# A minibinder at the strand edge of a dehydratase

The binder covers an exposed β-strand edge on the 3-hydroxyacyl-[acyl-carrier-protein] dehydratase from Parafilimonas, along with a neighbouring helix and loops. This surface offers backbone hydrogen-bonding groups, hydrophobic side chains and several positive charges.

Target sequence: MLKNALYIIQHIEQATNSITALIGLNSAHEIFMGHFPVRAVLPGACMLQIIKELLEEALHSKLRLIKADEIKFLRIIEPEANTVISFSIDFEQVEESVFNVNAKILKAGEVCYKMKASYKPANI

Starting binder, 93 residues: SVTRSFVMNGVNIDIILSEGESEDVEDPDDEVLIIEVRLSAPDGRVLFELVAYLVNMHPDINDFEISDSYDEDGFLVIILDYGFVSLAMVVDQ

The predicted pose of the binder on its target:
């Protein structure tokens, strides 16, 4: 779980089929020393994990990523003091236990990451 | 395109690396690398599929690493590290 260690939720709004969140990054987190000593970047695995954690809170369920039809790394996110990034997550249940998810991550108004993926509850 | 195949902890890992385009890339001078990943069981059952697009992130195509670990729930995690990109794929065997 990366919440309150790598990142803090500064603001979150949930609608029926969407989540919008402002996330403050902990630029002193040890993960940035391993990624990378010369240039700190937010790893793709962390972006996936944050999206999963936001979805799990909104749906009150543990989730498993079952496929990712599209992940786009459009711009590197470098952590700086007071870095704030925004998450826009749209989701739709398409079968009894499958959720289709469209997510974007923005920094300073620019889209840095896009994802189209499907999740299911992990404990069913 | 370049194809790479691995076996790790009983999981077949197939990776296809190719150049391509994305509708989200407006500058014709920007380069797009496409990574397709398929994880399958020894019997051929597909466990996980992923497609990623990397814009202007062209590390040496031969300098990626595959590793494994287990998450806090005991599921196998296959990790692809490639330049500034890290992809973690949870597998239920």
């Amino acid at each position: 779980m990366l919440k309150n260690a790598l990142y803090i939720i500064q603001h979150i709004e949930q609608a029926t089929n969407s989540i919008t969140a402002l996330i403050g990054l902990n630029s002193a987190h040890e993960i940035f020393m391993g990624h990378f000593p010369v240039r700190a970047v937010l790893p793709g695995a962390c972006m996936l994990q944050i999206i999963k954690e936001l979805l799990e809170e909104a749906l009150h369920s543990k989730l498993r990523l079952i496929k990712a039809d599209e992940i786009k790394f459009l711009r590197i996110i470098e952590p700086e003091a007071n870095t704030v990034i925004s998450f826009s997550i749209d989701f739709e249940q398409v079968e009894e236990s499958v959720f289709n998810v469209n997510a974007k991550i923005l920094k300073a108004g620019e889209v840095c990451y896009k994802m189209k993926a499907s999740y299911k509850p992990a404990n069913i | 395109s370049v194809t790479r195949s691995f076996v790790m902890n009983g999981v077949n890992i197939d990776i296809i690396l190719s150049e391509g385009e994305s509708e989200d890339v407006e500058d014709p001078d920007d380069e797009v690398l496409i990574i397709e990943v398929r994880l399958s069981a020894p019997d051929g059952r597909v466990l996980f599929e992923l497609v990623a697009y990397l814009v202007n992130m062209h590390p040496d195509i031969n300098d990626f690493e595959i590793s494994d670990s287990y998450d806090e729930d005991g599921f196998l995690v296959i990790i692809l590290d490639y330049g500034f990109v890290s992809l973690a794929m949870v597998v239920d065997q």

All structures and changes in binding described here are computed predictions, not measurements. Each candidate makes one or more replacements in the running best, initially the starting binder, and is compared with it.

## The paired strands and their surroundings

How is predicted binding affected by D24L? Very negatively. Asp24, in a binder loop, forms salt bridges with target Lys72 and Lys114 and touches Leu74, though it sits near the like-charged Glu70. The leucine variant yields no reliable bound structure, so its contacts cannot tell us the cause. The starting binder stays.

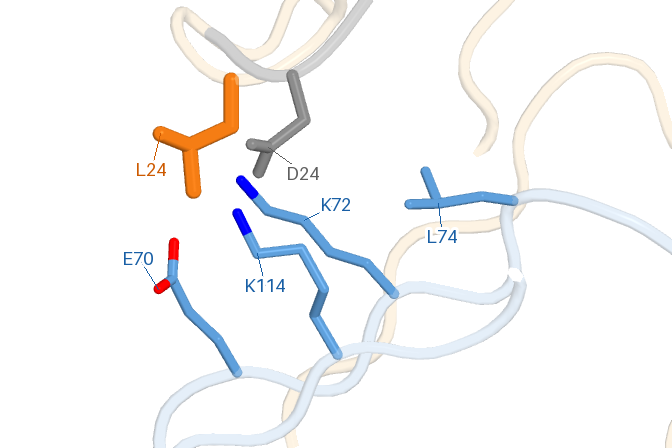
D24L with target Glu70, Lys72, Leu74 and Lys114; in the close-ups, the old side chain is gray, the new one orange and target residues blue. These views use one predicted model apiece and draw its polar contacts as dashes; the discussion ignores those that don't recur across predictions.

What is the verdict on L50Q+S86D? Beneficial, by prediction, and this becomes the running best. Binder Gln50, in strand 4, rests on target Ala68 and Ile71 as leucine did. In strand 7, Ser86 made a backbone hydrogen bond to target Ala45; Asp86 packs against Pro43 and Gly44 and hydrogen-bonds to the backbone of Gly44 and Ala45. These two begin a helix, where free NH groups plausibly welcome a carboxylate. Binder Gly83 also gains a bond to target His35. Credit cannot be divided between the replacements here.

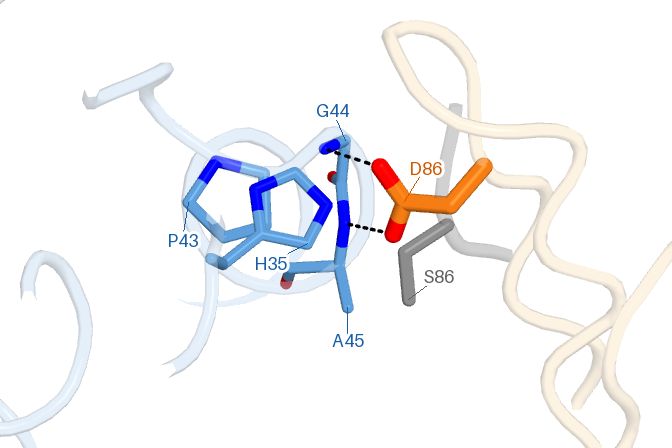
S86D with target His35, Pro43, Gly44 and Ala45.

Which is predicted to bind more tightly, the A52R variant or the running best? The running best, by far. Binder Ala52, in strand 4, only grazes target Ile71 and Phe73. Arginine presses against both, while binder Gln50 loses its contact with Ile71. A long, charged side chain probably fits poorly in this hydrophobic spot.

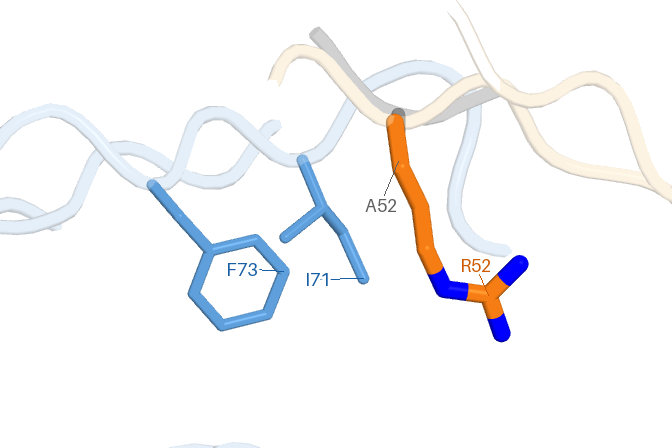
A52R with target Ile71 and Phe73.

What does A52G do to predicted binding? It weakens it, so alanine stays. Binder Gly52 just brushes target Ile71 and no longer reaches Phe73. Removing the methyl group may leave a gap and loosen the strand.

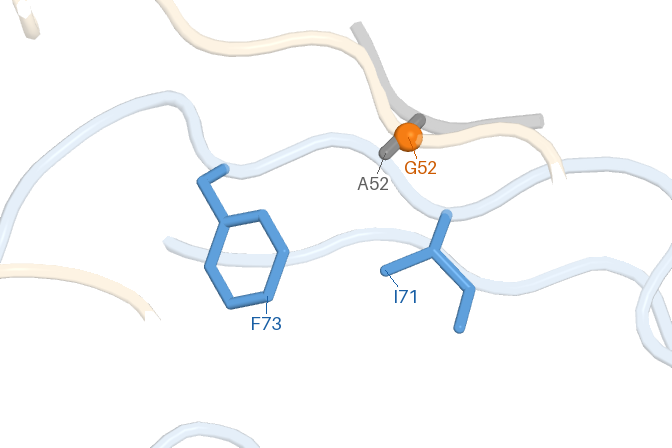
A52G with target Ile71 and Phe73.

## The helix tip and the strand's margins

And the verdict on D86N+V90A? Detrimental in the prediction, and the pair is dropped. Binder Asn86 keeps the hydrogen bonds to target Gly44 and Ala45, but loses its charge and its packing on Gly44. Further along strand 7, Ala90 gives up valine's light touch on target Leu65. Either change could be responsible.

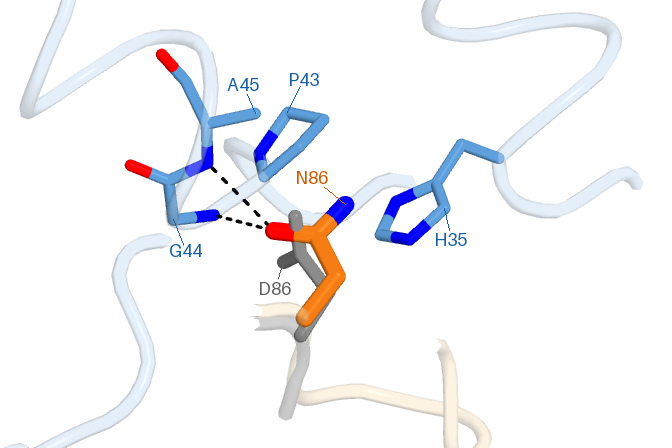
D86N with target His35, Pro43, Gly44 and Ala45.

Compare Y53F+F84N+D86S with the running best: which should bind more tightly? The running best. Binder Phe53 preserves tyrosine's packing on target Glu70 and Lys72 and its backbone bonds to Ile71 and Phe73. Binder Phe84, in a loop, lay against target Phe36, Arg39 and Val41, whereas asparagine meets only Ile76. Binder Ser86 bonds to target Ala45 but not Gly44. The changes at 84 and 86 are the likelier causes.

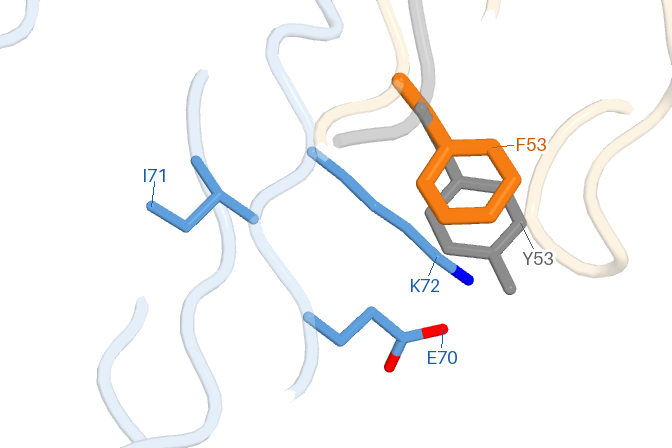
Y53F with target Glu70, Ile71 and Lys72.

How does predicted binding respond to D92N? Positively, giving a new running best. Near the binder's C terminus, Asp92 formed a salt bridge with target Arg64. Asparagine hydrogen-bonds to Arg64 and to the backbone of Leu65 and Ile66. An amide can donate as well as accept hydrogen bonds, which may suit this strand better than a carboxylate does.

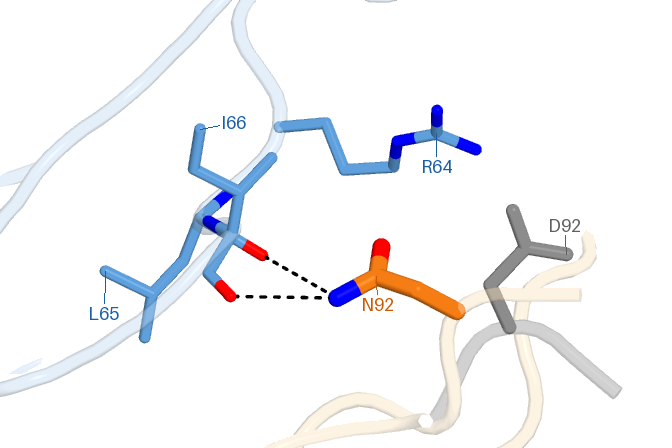
D92N with target Arg64, Leu65 and Ile66.

What is the verdict on S22D+V51T+F75V? Predicted to be beneficial, so all three carry forward. Binder loop residue 22 trades a hydrogen bond with target Lys72 for a salt bridge and packing. Binder Thr51 keeps valine's backbone bonds to target Ala68 and Ile71, and Val75, in strand 6, touches Arg64 as phenylalanine did. The new charge pair is a plausible contributor, though it is not tested alone.

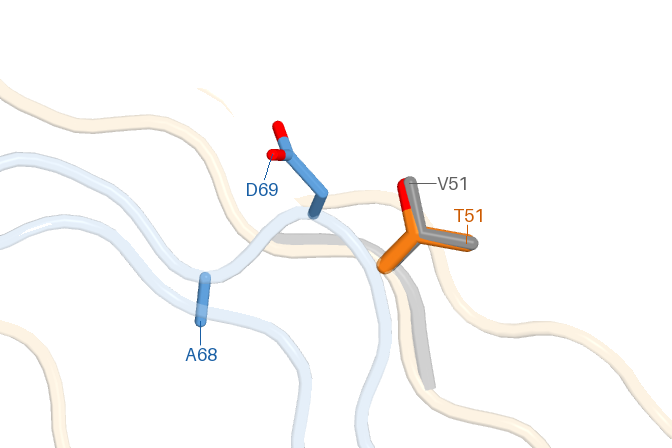
V51T with target Ala68 and Asp69.

Does F48R+L87Y or the running best have the stronger predicted binding? The running best. Binder Phe48, in strand 4, covers target Leu65, Ile66 and Lys67. Arginine still touches Lys67 and bonds to the Ile66 backbone, but gives up the hydrophobic packing. Binder Tyr87 adds target Ile71 to leucine's contact with Phe73. The strand pairing also shifts: binder Glu49 and Thr51 lose their backbone bonds to target Ala68, and Thr51 gains one to Asp69. Either replacement might cause this.

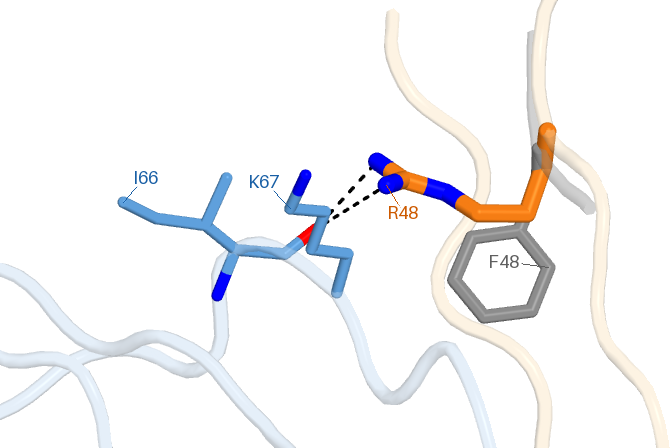
F48R with target Ile66 and Lys67, the old binder laid onto the new pose.

How is predicted binding affected by N92D? Negatively, so asparagine stays. Binder Asp92 regains the salt bridge with target Arg64 but loses the bond to the Leu65 backbone, and binder Glu49 comes unpaired from target Ala68. The reversal supports the idea that backbone bonding is worth more here than a charge pair.

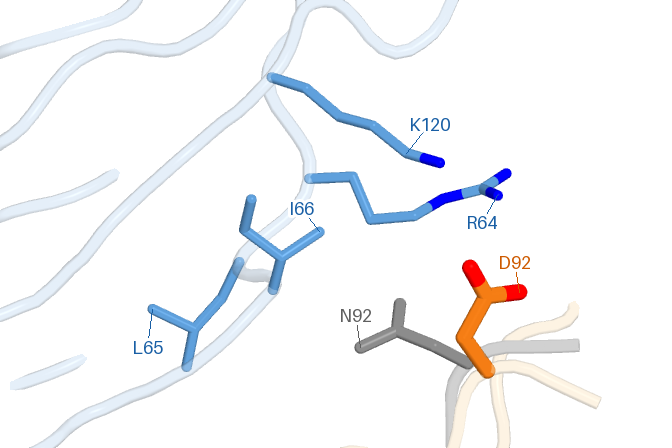
N92D with target Arg64, Leu65, Ile66 and Lys120.

What verdict does V25A+M89L+N92D receive? Detrimental, as modelled, and it is set aside. Binder positions 25, in a loop, and 89, in strand 7, have no lasting target contact before or after. Binder Asp92 leaves target Arg64 and Leu65 for a salt bridge with Lys120, and both backbone bonds to Ala68 disappear. Since N92D alone is unfavorable, it may be explanation enough.

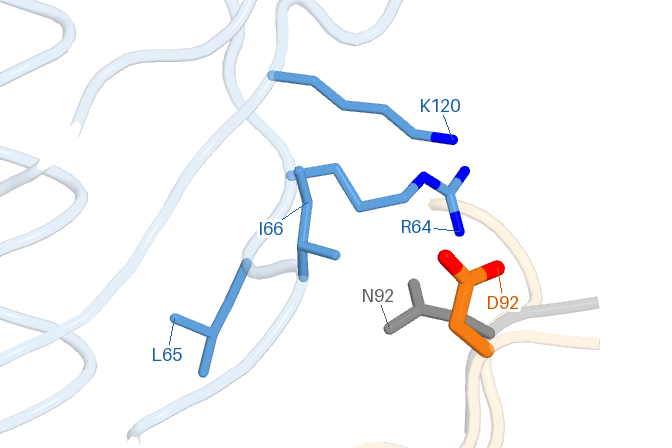
N92D with target Arg64, Leu65, Ile66 and Lys120.

Between the D86N variant and the running best, which is expected to bind more tightly? The running best. Binder Asn86 still bonds to the backbone of target Gly44 and Ala45, but stops packing on Pro43 and Gly44, and binder Gly83 loses its bond to target His35. With this replacement isolated, the result suggests that the helix tip prefers a negative charge to a similarly shaped amide.

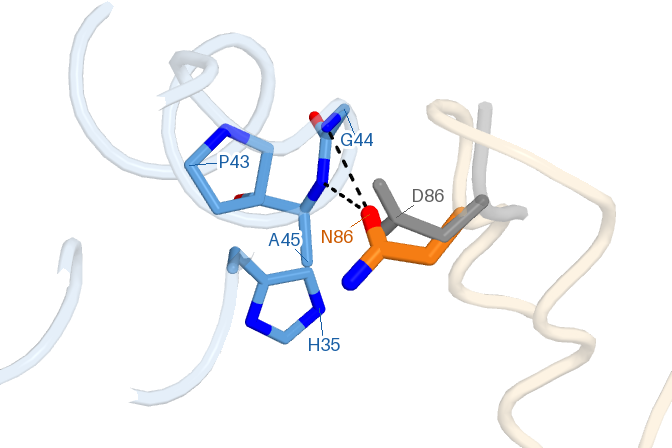
D86N with target His35, Pro43, Gly44 and Ala45.

## Around target Ile71 and Phe73

What happens to predicted binding with A52V? It falls sharply, and alanine is kept. Binder Ala52 now rests on target Phe73, and valine reaches Ile71 as well. However, binder Phe48 lifts off target Leu65 and Ile66, and Glu49 loses its bond to Ala68. Even a modest branched side chain seems to wedge the strands apart. With arginine and glycine also worse, this looks like a space sized for a methyl group.

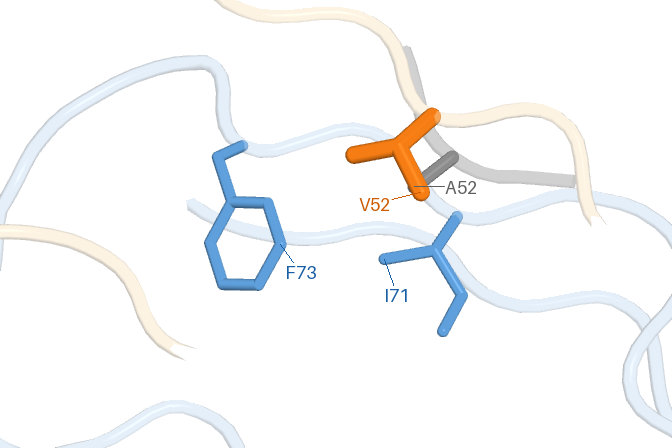
A52V with target Ile71 and Phe73.

And the verdict on L87Y? Strongly detrimental in the prediction, so leucine stays. Both side chains at this strand 7 position contact target Phe73. With tyrosine, binder Glu49 and Thr51 lose their backbone bonds to target Ala68, and Gly83 loses its bond to His35. The larger ring probably pushes the binder out of position.

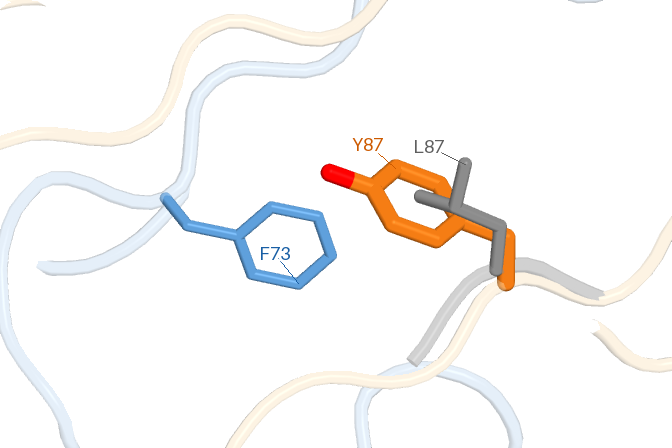
L87Y with target Phe73.

Set T51H+D86M against the running best: which do the predictions prefer? The running best, by a wide margin. Binder His51 keeps the backbone bond to target Ile71 but loses the one to Ala68. Binder Met86 packs on target His35 and Ala45 and keeps a backbone bond to Ala45, but its side chain cannot cap the helix as aspartate appears to. Both sites may contribute.

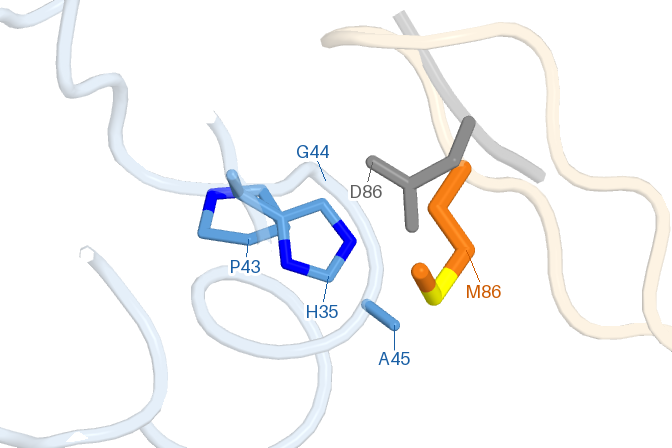
D86M with target His35, Pro43, Gly44 and Ala45.

## The flanking loops

How is predicted binding affected by E72I+D81V+N92D? Very negatively, and none is kept. Binder loop residue Glu72 touches target Met1 and bonds to its backbone; isoleucine has no stable contact. In strand 6, binder Asp81 skims target His35, while valine packs on Phe36. Binder Asp92 forms salt bridges with target Arg64 and Lys120 but loses the Leu65 bond, and pairing with Ala68 is again lost. The three effects cannot be separated.

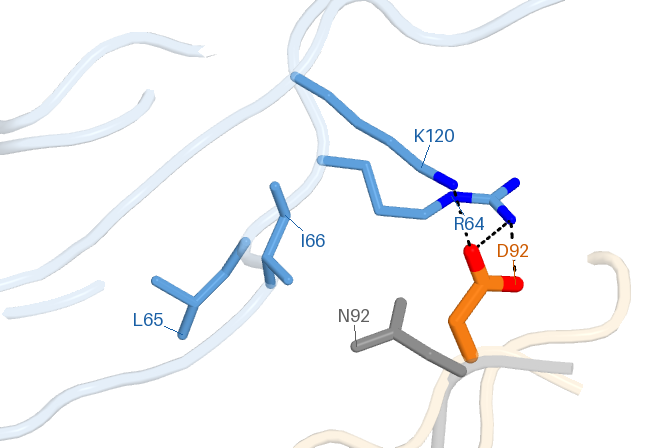
N92D with target Arg64, Leu65, Ile66 and Lys120.

What is the verdict on Y53E+E72A+F84S? Predicted to be highly detrimental, so the running best stands. Binder Glu53 keeps its backbone bonds and its contact with target Lys72, but no longer packs on Glu70, whose charge may repel it. Binder Ala72 loses target Met1, and Ser84 scarcely reaches Phe36, Val41 and Ile76. Losing two aromatic rings is a plausible cause, though neither is isolated.

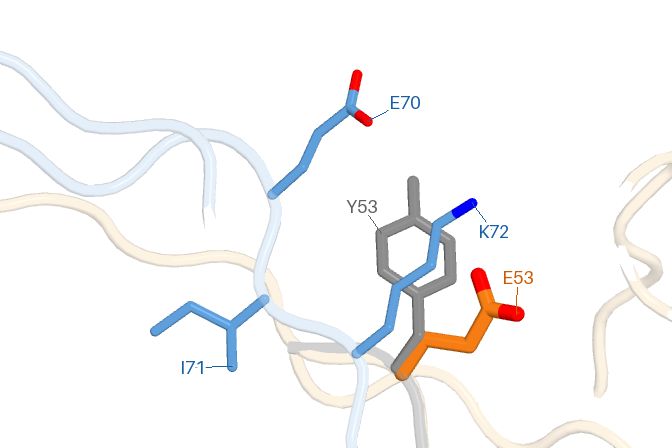
Y53E with target Glu70, Ile71 and Lys72.

Which is modelled as the tighter binder, F84T+A88G or the running best? The running best. Binder Thr84 only skims target Phe36, Val41 and Ile76, where phenylalanine packed on Phe36, Arg39 and Val41. In strand 7, binder Gly88 loses alanine's packing on target Ala45 and just grazes Leu48. Both smaller residues probably leave hydrophobic surface uncovered.

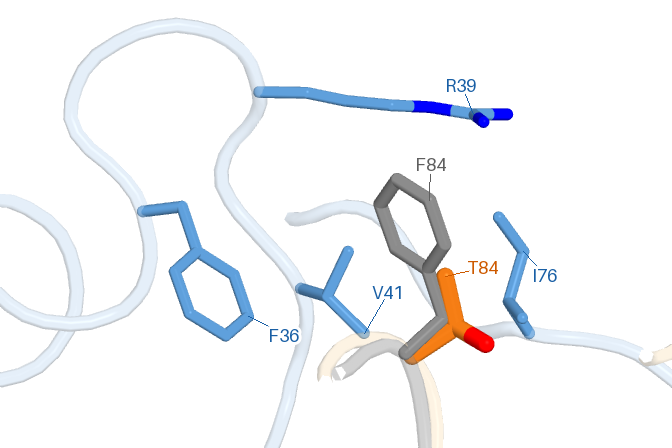
F84T with target Phe36, Arg39, Val41 and Ile76.

How does D24Y+D68E affect predicted binding? Positively, and it becomes the running best. Binder Tyr24 gives up aspartate's salt bridges with target Lys72 and Lys114 and packs on Leu74 and Lys114, while binder Glu26 gains a salt bridge with target Arg75. Binder position 68, in strand 5, has no persistent target contact either way, so tyrosine is the likelier contributor. Its broad ring may cover this patch well, with binder Asp22 now pairing with Lys72. The leucine variant lacked Asp22, so the two results are not directly comparable.

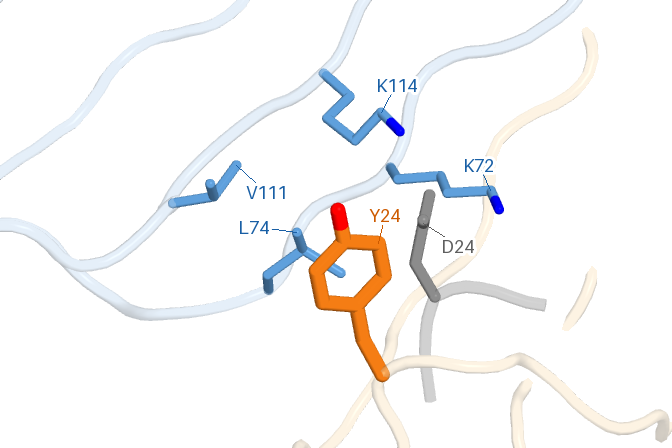
D24Y with target Lys72, Leu74, Val111 and Lys114.

## What this surface wants

The best design overall carries S22D+D24Y+L50Q+V51T+D68E+F75V+S86D+D92N. It is predicted to bind far better than the starting binder, and its interface is modelled with confidence.

Its sequence: SVTRSFVMNGVNIDIILSEGEDEYVEDPDDEVLIIEVRLSAPDGRVLFEQTAYLVNMHPDINDFEISESYDEDGVLVIILDYGFVDLAMVVNQ

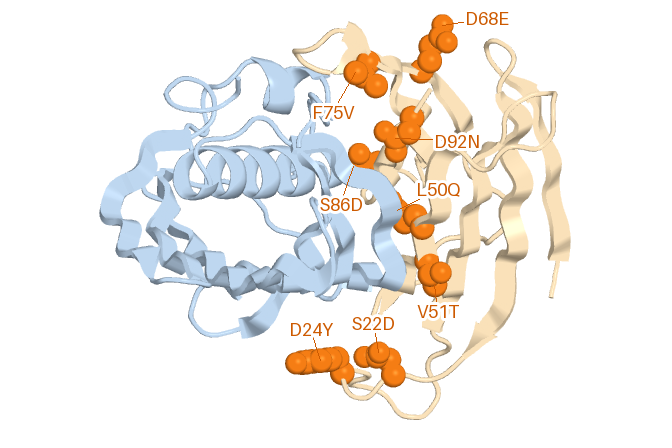
The whole final complex, with the target pale blue, the binder pale orange and side chains that differ from the start as orange spheres.

The predictions favor an intact strand pairing, with binder positions 49, 51, 53 and 55 making backbone bonds to target Ala68, Ile71 and Phe73. Beside it, they favor alanine at binder position 52 and leucine over tyrosine at 87. They prefer aspartate at 86, against the target's helix tip, and asparagine at 92, where it can reach the target backbone at Leu65.

With less certainty, because these were changed only in combinations, they favor aromatic rings at binder positions 24, 48, 53 and 84, and aspartate at 22 facing target Lys72.

They disfavor extra bulk against target Ile71 and Phe73, glycine at binder position 52, and loss of the charge at 86. Added packing or salt bridges are not expected to help when they cost the backbone bonds to target Ala68.